Target, an immunity repressor from Caudoviricetes (possibly a single domain of it): MHETLISVMQRNNEVPQPWHKAMLKQGLTNPRTGEPSYNALAKEAGLHTTTVVRLITGRADPRLVERQTLERVAEALSVPLKKVTEWLGESWDATAPPYTPPTGSEVLTSRQRKVLDDLIRTFISDVKYGPGNEESNPRLT

Starting binder, a nanobody: QLQLVESGGGLVQAGGSMRLSCAASRNIELLQMGWHRQAPGKQRELVAKIGTYAISYADSVKGRFTISRDNTKNTVYLQMNSLKVEDTAVYYCAARNIDTGDEYWGQGTQVTVSS

Co-folded model of the target and the binder:
């Protein structure tokens, strides 16, 4: 039997940490393999399996996830809501490619690089404290 | 600061029924409540839990045990029917605050099922 590319990717993309450990603790596993099961978590939380997969694999924008969905996952995993929110944000961020400087930036002087570094640090602060990562803080520049 | 006190345990014949109660010292409406059990020489295991959104049971007790709660009395119940000798254990009431992760445990009540 020739396996499809999707089947191979699914076997090689086990449930990522920290979700994997939390699901094992709650017995949310495939009974045949003992591995964490998205379907088992979805059934426990009263959610569709596709919803759970999107949350854990970084395909759901944290700013658009309903609070009830997060509460259902937290209840199913017996972990604090704050941890579920943090894990969701980490899954989302992990799908972004790493930043690399543009081609040609090797010609920049040390002074120019320091200015860019300071600006990048400002943007990193905006991401950490801007919409989607802060419960009550208004958008910052 | 949350206290849980179990009651209703004792000796029962196989095939019989028993109801456990867990009285809480404070309001339990926003807590995930559960029953665990520990048989001699075995690890403590989840039996049943009841939260805001769902009730779940261990496979070994599905269809025989029913968890319920009365928030006005701050009490959680475990109705155990069709009891088996394998159900013999100390049964513990537990509570978890979903927001903080704080856990609270009772002292346990003995359930003994005789053949």
């Amino acid at each position: 039997m020739h396996e499809t590319l999707i089947s191979v990717m699914q076997r090689n993309n086990e449930v990522p940490q920290p979700w994997h450990k939390a699901m094992l603790k709650q017995g949310l596993t495939n009974p045949r393999t003992g591995e964490p099961s998205y379907n088992a978590l979805a059934k426990e939380a009263g959610l569709h399996t596709t919803t759970v997969v999107r949350l854990i694999t970084g395909r759901a924008d944290p700013r658009l996830v309903e609070r009830q969905t997060l509460e259902r996952v937290a209840e199913a995993l017996s972990v604090p809501l704050k941890k579920v929110t943090e894990w969701l944000g980490e899954s989302w961020d992990a799908t972004a490619p790493p930043y690399t400087p543009p081609t040609g930036s090797e010609v920049l002087t040390s002074r120019q690089r320091k200015v860019l570094d300071d600006l990048i640090r400002t943007f990193i602060s905006d991401v950490k404290y801007g919409p989607g990562n802060e419960e009550s803080n208004p958008r910052l520049t | 600061q949350l206290q849980l006190v179990e009651s209703g345990g004792g000796l029962v014949q196989a095939g019989g029924s028993m109801r456990l109660s867990c009285a809480a010292s404070r309001n339990i409406e926003l807590l995930q409540m559960g029953w665990h059990r520990q048989a001699p020489g075995k690890q403590r295991e989840l039996v049943a839990k009841i939260g805001t959104y769902a009730i779940s049971y261990a496979d070994s007790v599905k269809g025989r045990f029913t968890i319920s709660r009365d928030n006005t009395k701050n009490t959680v119940y475990l109705q155990m029917n069709s009891l088996k000798v394998e159900d013999t254990a100390v049964y513990y009431c537990a509570a978890r605050n979903i927001d903080t992760g704080d856990e609270y445990w009772g002292q346990g009540t003995q359930v003994t099922v005789s053949s």

The site lay mainly on a helical stretch of the target from R67 to A76 and on the residues just beyond it, S78, V79, P80 and L81. Target Q26 and E44 contributed from earlier in the chain. The surface thus mixed acidic side chains, including E71 and E75, with nonpolar ones.

In the starting nanobody, Q32 in CDR1 hydrogen-bonded to the target, the CDR2 backbone from T52 to A54 bonded to target E75, and R96 and I98 in CDR3 lay around the end of the helix. Numbering is sequential along each chain and follows no antibody scheme. All structures and changes in binding described here were computed, not measured. The starting design served as the first baseline, and any variant that outranked the baseline replaced it.

Round 1 paired two swaps, Q32R/S56Y. Binder Q32 had hydrogen-bonded to target S78 and the backbone of E75, while S56 in CDR2 had bonded to target E44. The pair was predicted to weaken binding and was dropped. The variant could not be placed reliably on the target, so its contacts were unknown. Both swaps put larger side chains into polar contacts, which may have crowded them, but either could have been responsible.

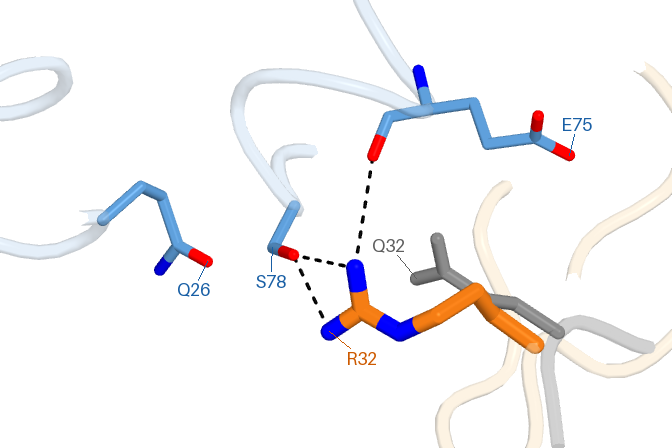
The Q32R swap beside target Q26, E75 and S78, with the old side chain in gray, the new one in orange and target residues in blue. Throughout, dashed lines are the polar contacts of just the one model drawn; some don't hold up in repeat predictions, and the text doesn't count them.

Round 2 tried T52R in CDR2, where the threonine had bonded to target E75 through its backbone. This variant ranked higher and became the baseline. The arginine kept the backbone bond and added a salt bridge to target E71. A long, positively charged side chain probably helped by reaching a carboxylate that threonine had left unused.

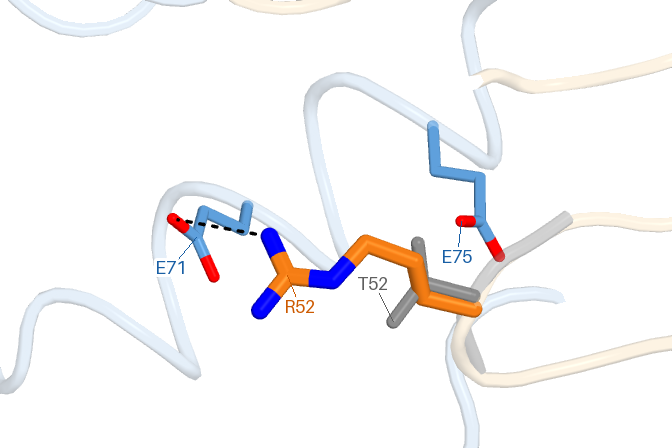
Binder swap T52R with target E71 and E75.

In round 3, the neighboring position received the swap Y53R. The tyrosine had rested against target Q68, E71, R72 and E75, with a hydrogen bond to E71 and another from its backbone to E75. Predicted binding was far worse, and Y53 stayed. No dependable model of the complex emerged. Although arginine's charge might seem to suit the nearby glutamates, it probably could not replace the broad ring, and target R72 may have repelled it.

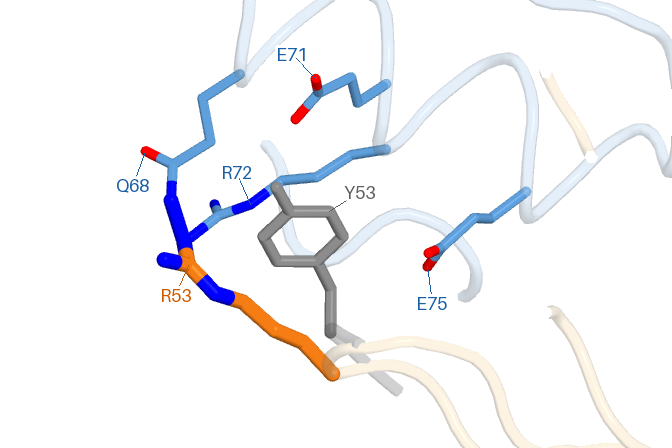
Binder swap Y53R among target Q68, E71, R72 and E75.

Round 4 combined Q32S/Y53K, changing both the binder glutamine that bonded to target E75 and S78 and the tyrosine that lay along the helix. The combination ranked far lower and was discarded. Its position on the target was uncertain. Serine may have been too short for the glutamine's bonds, and lysine lacks a flat packing face, but the two effects could not be separated.

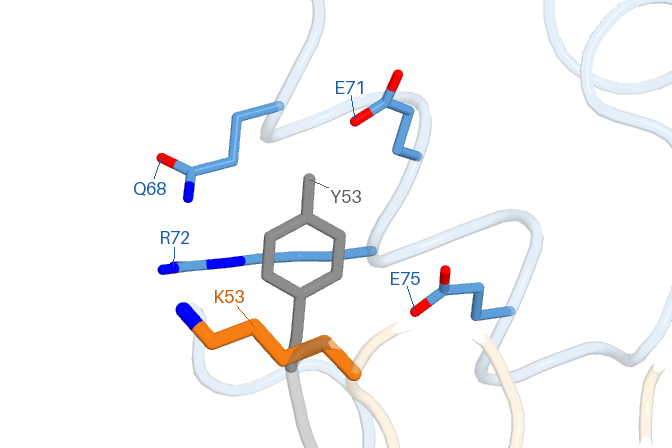
The Y53K swap, shown with target Q68, E71, R72 and E75.

Round 5 made the swap R96F in CDR3. In the baseline, this arginine had leaned against target S78. The variant was predicted to bind far better, and F96 was carried forward with R52. The phenyl ring spread across target S78, V79 and P80, while binder I98 shifted its packing from target E75 to E71. Valine and proline offer a nonpolar surface, which likely suited an aromatic ring better than a flexible, charged side chain.

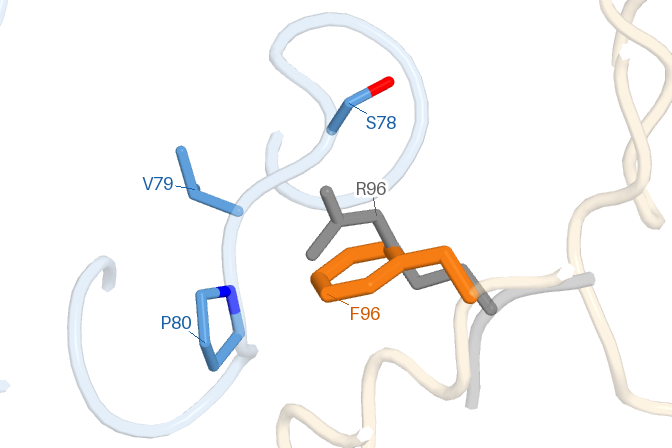
Binder swap R96F at the target loop residues S78, V79 and P80.

Round 6 brought S56A/D99Y. Binder S56 had hydrogen-bonded to target E44, and D99 in CDR3 had formed a salt bridge with target R67 while sitting near the like charge of E71. Together the swaps were predicted to improve binding, and both entered the baseline. The alanine only grazed E44, whereas the tyrosine hydrogen-bonded to target E71 and packed against it and L81. Added packing and relief of charge repulsion plausibly outweighed the lost polar contacts, though neither swap was tested alone.

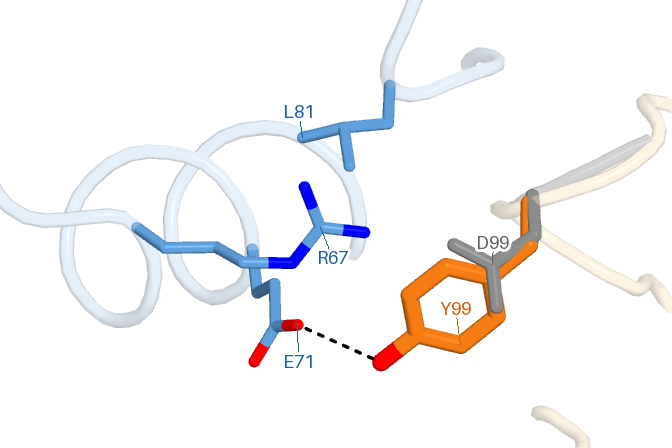
Binder swap D99Y with target R67, E71 and L81.

Round 7 tested G51L/F96V. G51 in CDR2 had made only faint contact with target E75, and binder F96 had covered the target loop from S78 to P80. This variant ranked far below the baseline and was set aside. It yielded no trustworthy bound arrangement. Leucine may have crowded CDR2, valine may have covered too little of the loop, or both.

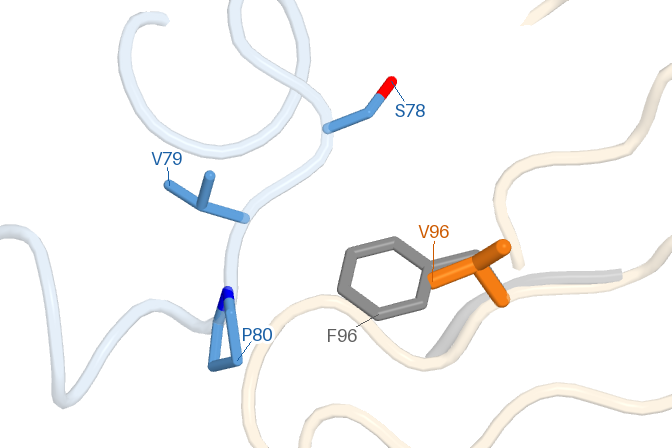
The F96V swap near target S78, V79 and P80, with the variant laid onto the earlier design's pose.

The swap in round 8 was K49S. This CDR2 lysine had hydrogen-bonded to target Q26, S78 and the backbone of A76. The change was predicted to impair binding severely, so K49 was retained. The modelled placement was too doubtful to show new contacts. Serine can also donate a hydrogen bond, but it was probably too short to link these separate parts of the target.

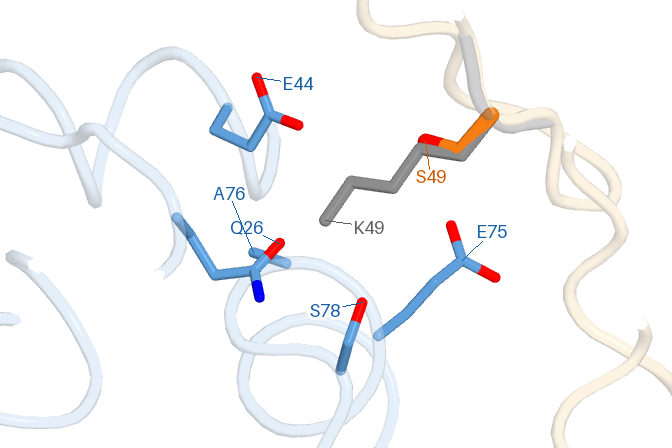
The K49S variant overlaid on the earlier design's pose, with target Q26, E44, E75, A76 and S78.

Round 9 removed a hydroxyl group from the binder with Y99F. The tyrosine had hydrogen-bonded to target E71 and lain against E71 and L81. Predicted binding was about the same, and the baseline kept Y99. Phenylalanine preserved the packing without the hydrogen bond, which suggested that the ring supplied most of this position's value.

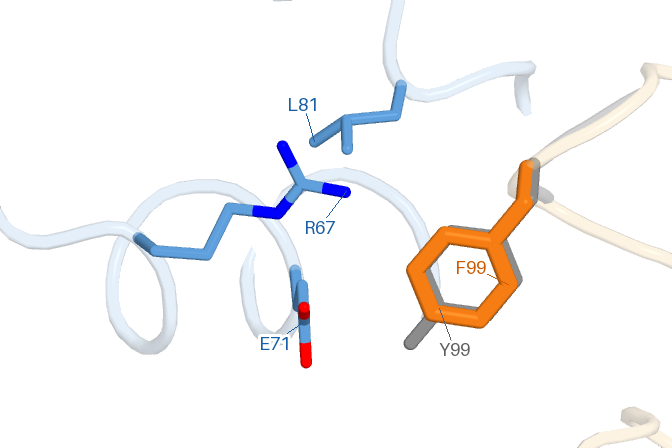
Binder swap Y99F beside target R67, E71 and L81.

Round 10 applied F96I to the binder ring that spanned target S78, V79 and P80. The variant was predicted to bind worse and was not kept. Isoleucine merely brushed S78, and binder I98 lost its packing against target A74. Nonpolar character alone was apparently insufficient, since the shorter, branched side chain did not cover the loop as the ring had.

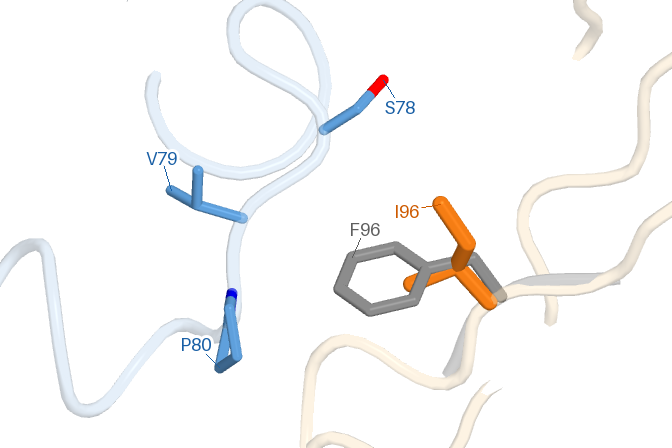
The F96I swap with target S78, V79 and P80.

Round 11 joined two CDR2 swaps, K49H/Y53K. The lysine had bonded to target Q26, A76 and S78, and the tyrosine had lain across target Q68, E71, R72 and E75. The pair ranked far lower, leaving the baseline unchanged. Without a reliable complex, no new contacts could be assigned. Histidine's shorter reach at 49 and the missing ring at 53 were both plausible causes.

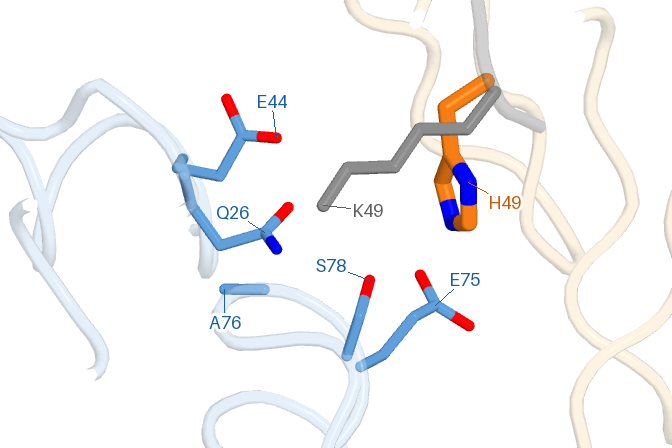
The K49H swap with target Q26, E44, E75, A76 and S78, the variant superimposed on the earlier design's pose.

In round 12, Y99P replaced the CDR3 tyrosine that contacted target E71 and L81. This swap was predicted to weaken binding greatly and was rejected. Proline made only glancing contact with target R67 and L81, and binder I98 traded its packing on target E71 for L81. Losing the aromatic ring likely mattered, and proline's constrained backbone may also have reshaped CDR3.

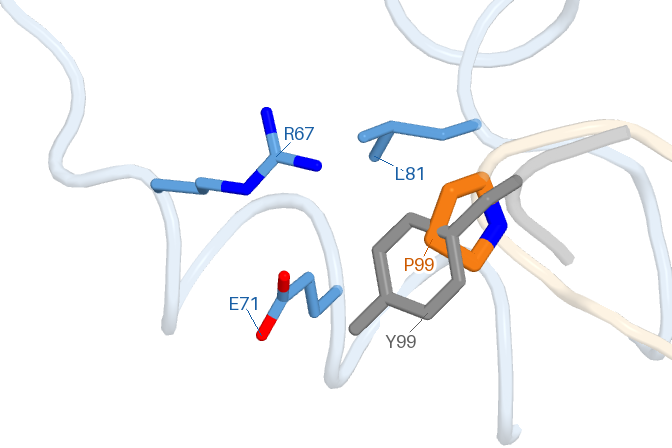
Binder swap Y99P, shown with target R67, E71 and L81.

Round 13 tried F96H, again at the binder position that covered target S78, V79 and P80. The histidine variant ranked lower, so phenylalanine remained. The new ring touched the same residues, so its contacts did not explain the drop, although binder I98 lost its packing against target A74. A smaller, more polar ring may have been a poorer match for the valine and proline.

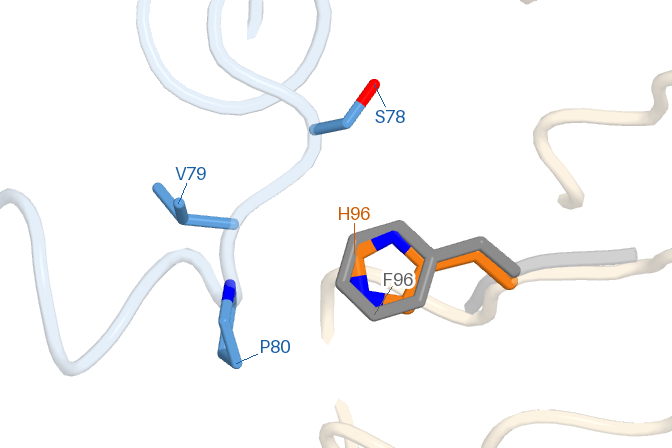
The F96H swap next to target S78, V79 and P80.

Round 14 introduced G51K in CDR2, where the glycine had scarcely reached target E75. The variant was predicted to bind far worse and was dropped. Yet the lysine formed a salt bridge with target E44, bonded to its backbone and packed against target E75, as binder I98 now did too. Meanwhile, binder K49 lost its bond to the target A76 backbone, and binder Y53 and A54 lost their packing and backbone bond, respectively, with E75. Fitting a large side chain here probably displaced CDR2, costing more than the new contacts returned.

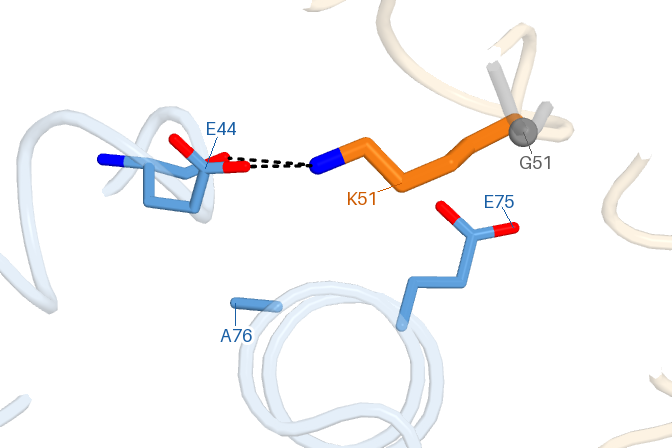
Binder swap G51K with target E44, E75 and A76.

Round 15 tested Y53S, shortening the binder side chain that lay over target Q68, E71, R72 and E75 and hydrogen-bonded to E71. The swap was predicted to impair binding, and the baseline stood. Serine only skimmed R72 and E75. Binder K49 and I98 gained contacts with target E75, but binder R52 lost its salt bridge to E71 and A54 its backbone bond to E75. The tyrosine thus seemed both to pack against the helix and to hold its neighbors in place.

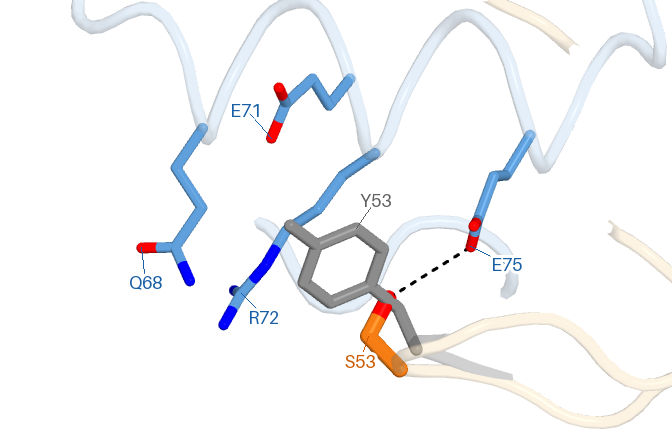
The Y53S swap among target Q68, E71, R72 and E75.

The best design overall was the baseline set in round 6, carrying T52R/S56A/R96F/D99Y. It was predicted to bind far better than the starting nanobody, and its interface was modelled with confidence.

Final sequence: QLQLVESGGGLVQAGGSMRLSCAASRNIELLQMGWHRQAPGKQRELVAKIGRYAIAYADSVKGRFTISRDNTKNTVYLQMNSLKVEDTAVYYCAAFNIYTGDEYWGQGTQVTVSS

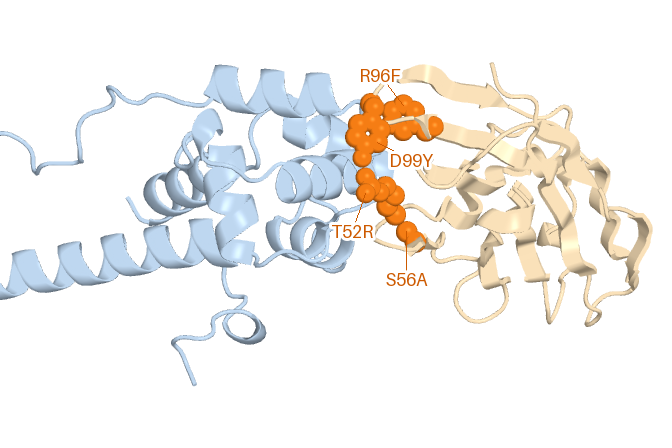
The whole final complex, with the target in pale blue, the binder in pale orange and the side chains that differ from the start as orange spheres.

Against this target, the predictions favored aromatic packing supported by well-placed polar contacts. Binder position 53 fared best as tyrosine along the helix from target Q68 to E75, and position 96 as phenylalanine over target S78, V79 and P80. Position 99 accepted either tyrosine or phenylalanine against target E71 and L81. Long, basic side chains suited position 52, where arginine paired with target E71, and position 49, where lysine linked target Q26, A76 and S78. The best model also kept the hydrogen bonds of binder Q32, which was never changed alone, and backbone bonds from binder residues 52 to 54 to target E75 and from binder I98 to target L81. It did without a hydrogen bond at position 56.

The predictions disfavored large side chains in place of binder G51, a short one at 49, basic or small ones at 53, branched or more polar ones at 96, and proline at 99. Despite the site's glutamates, added positive charge was favored only where it reached a partner and left the surrounding CDR2 contacts intact.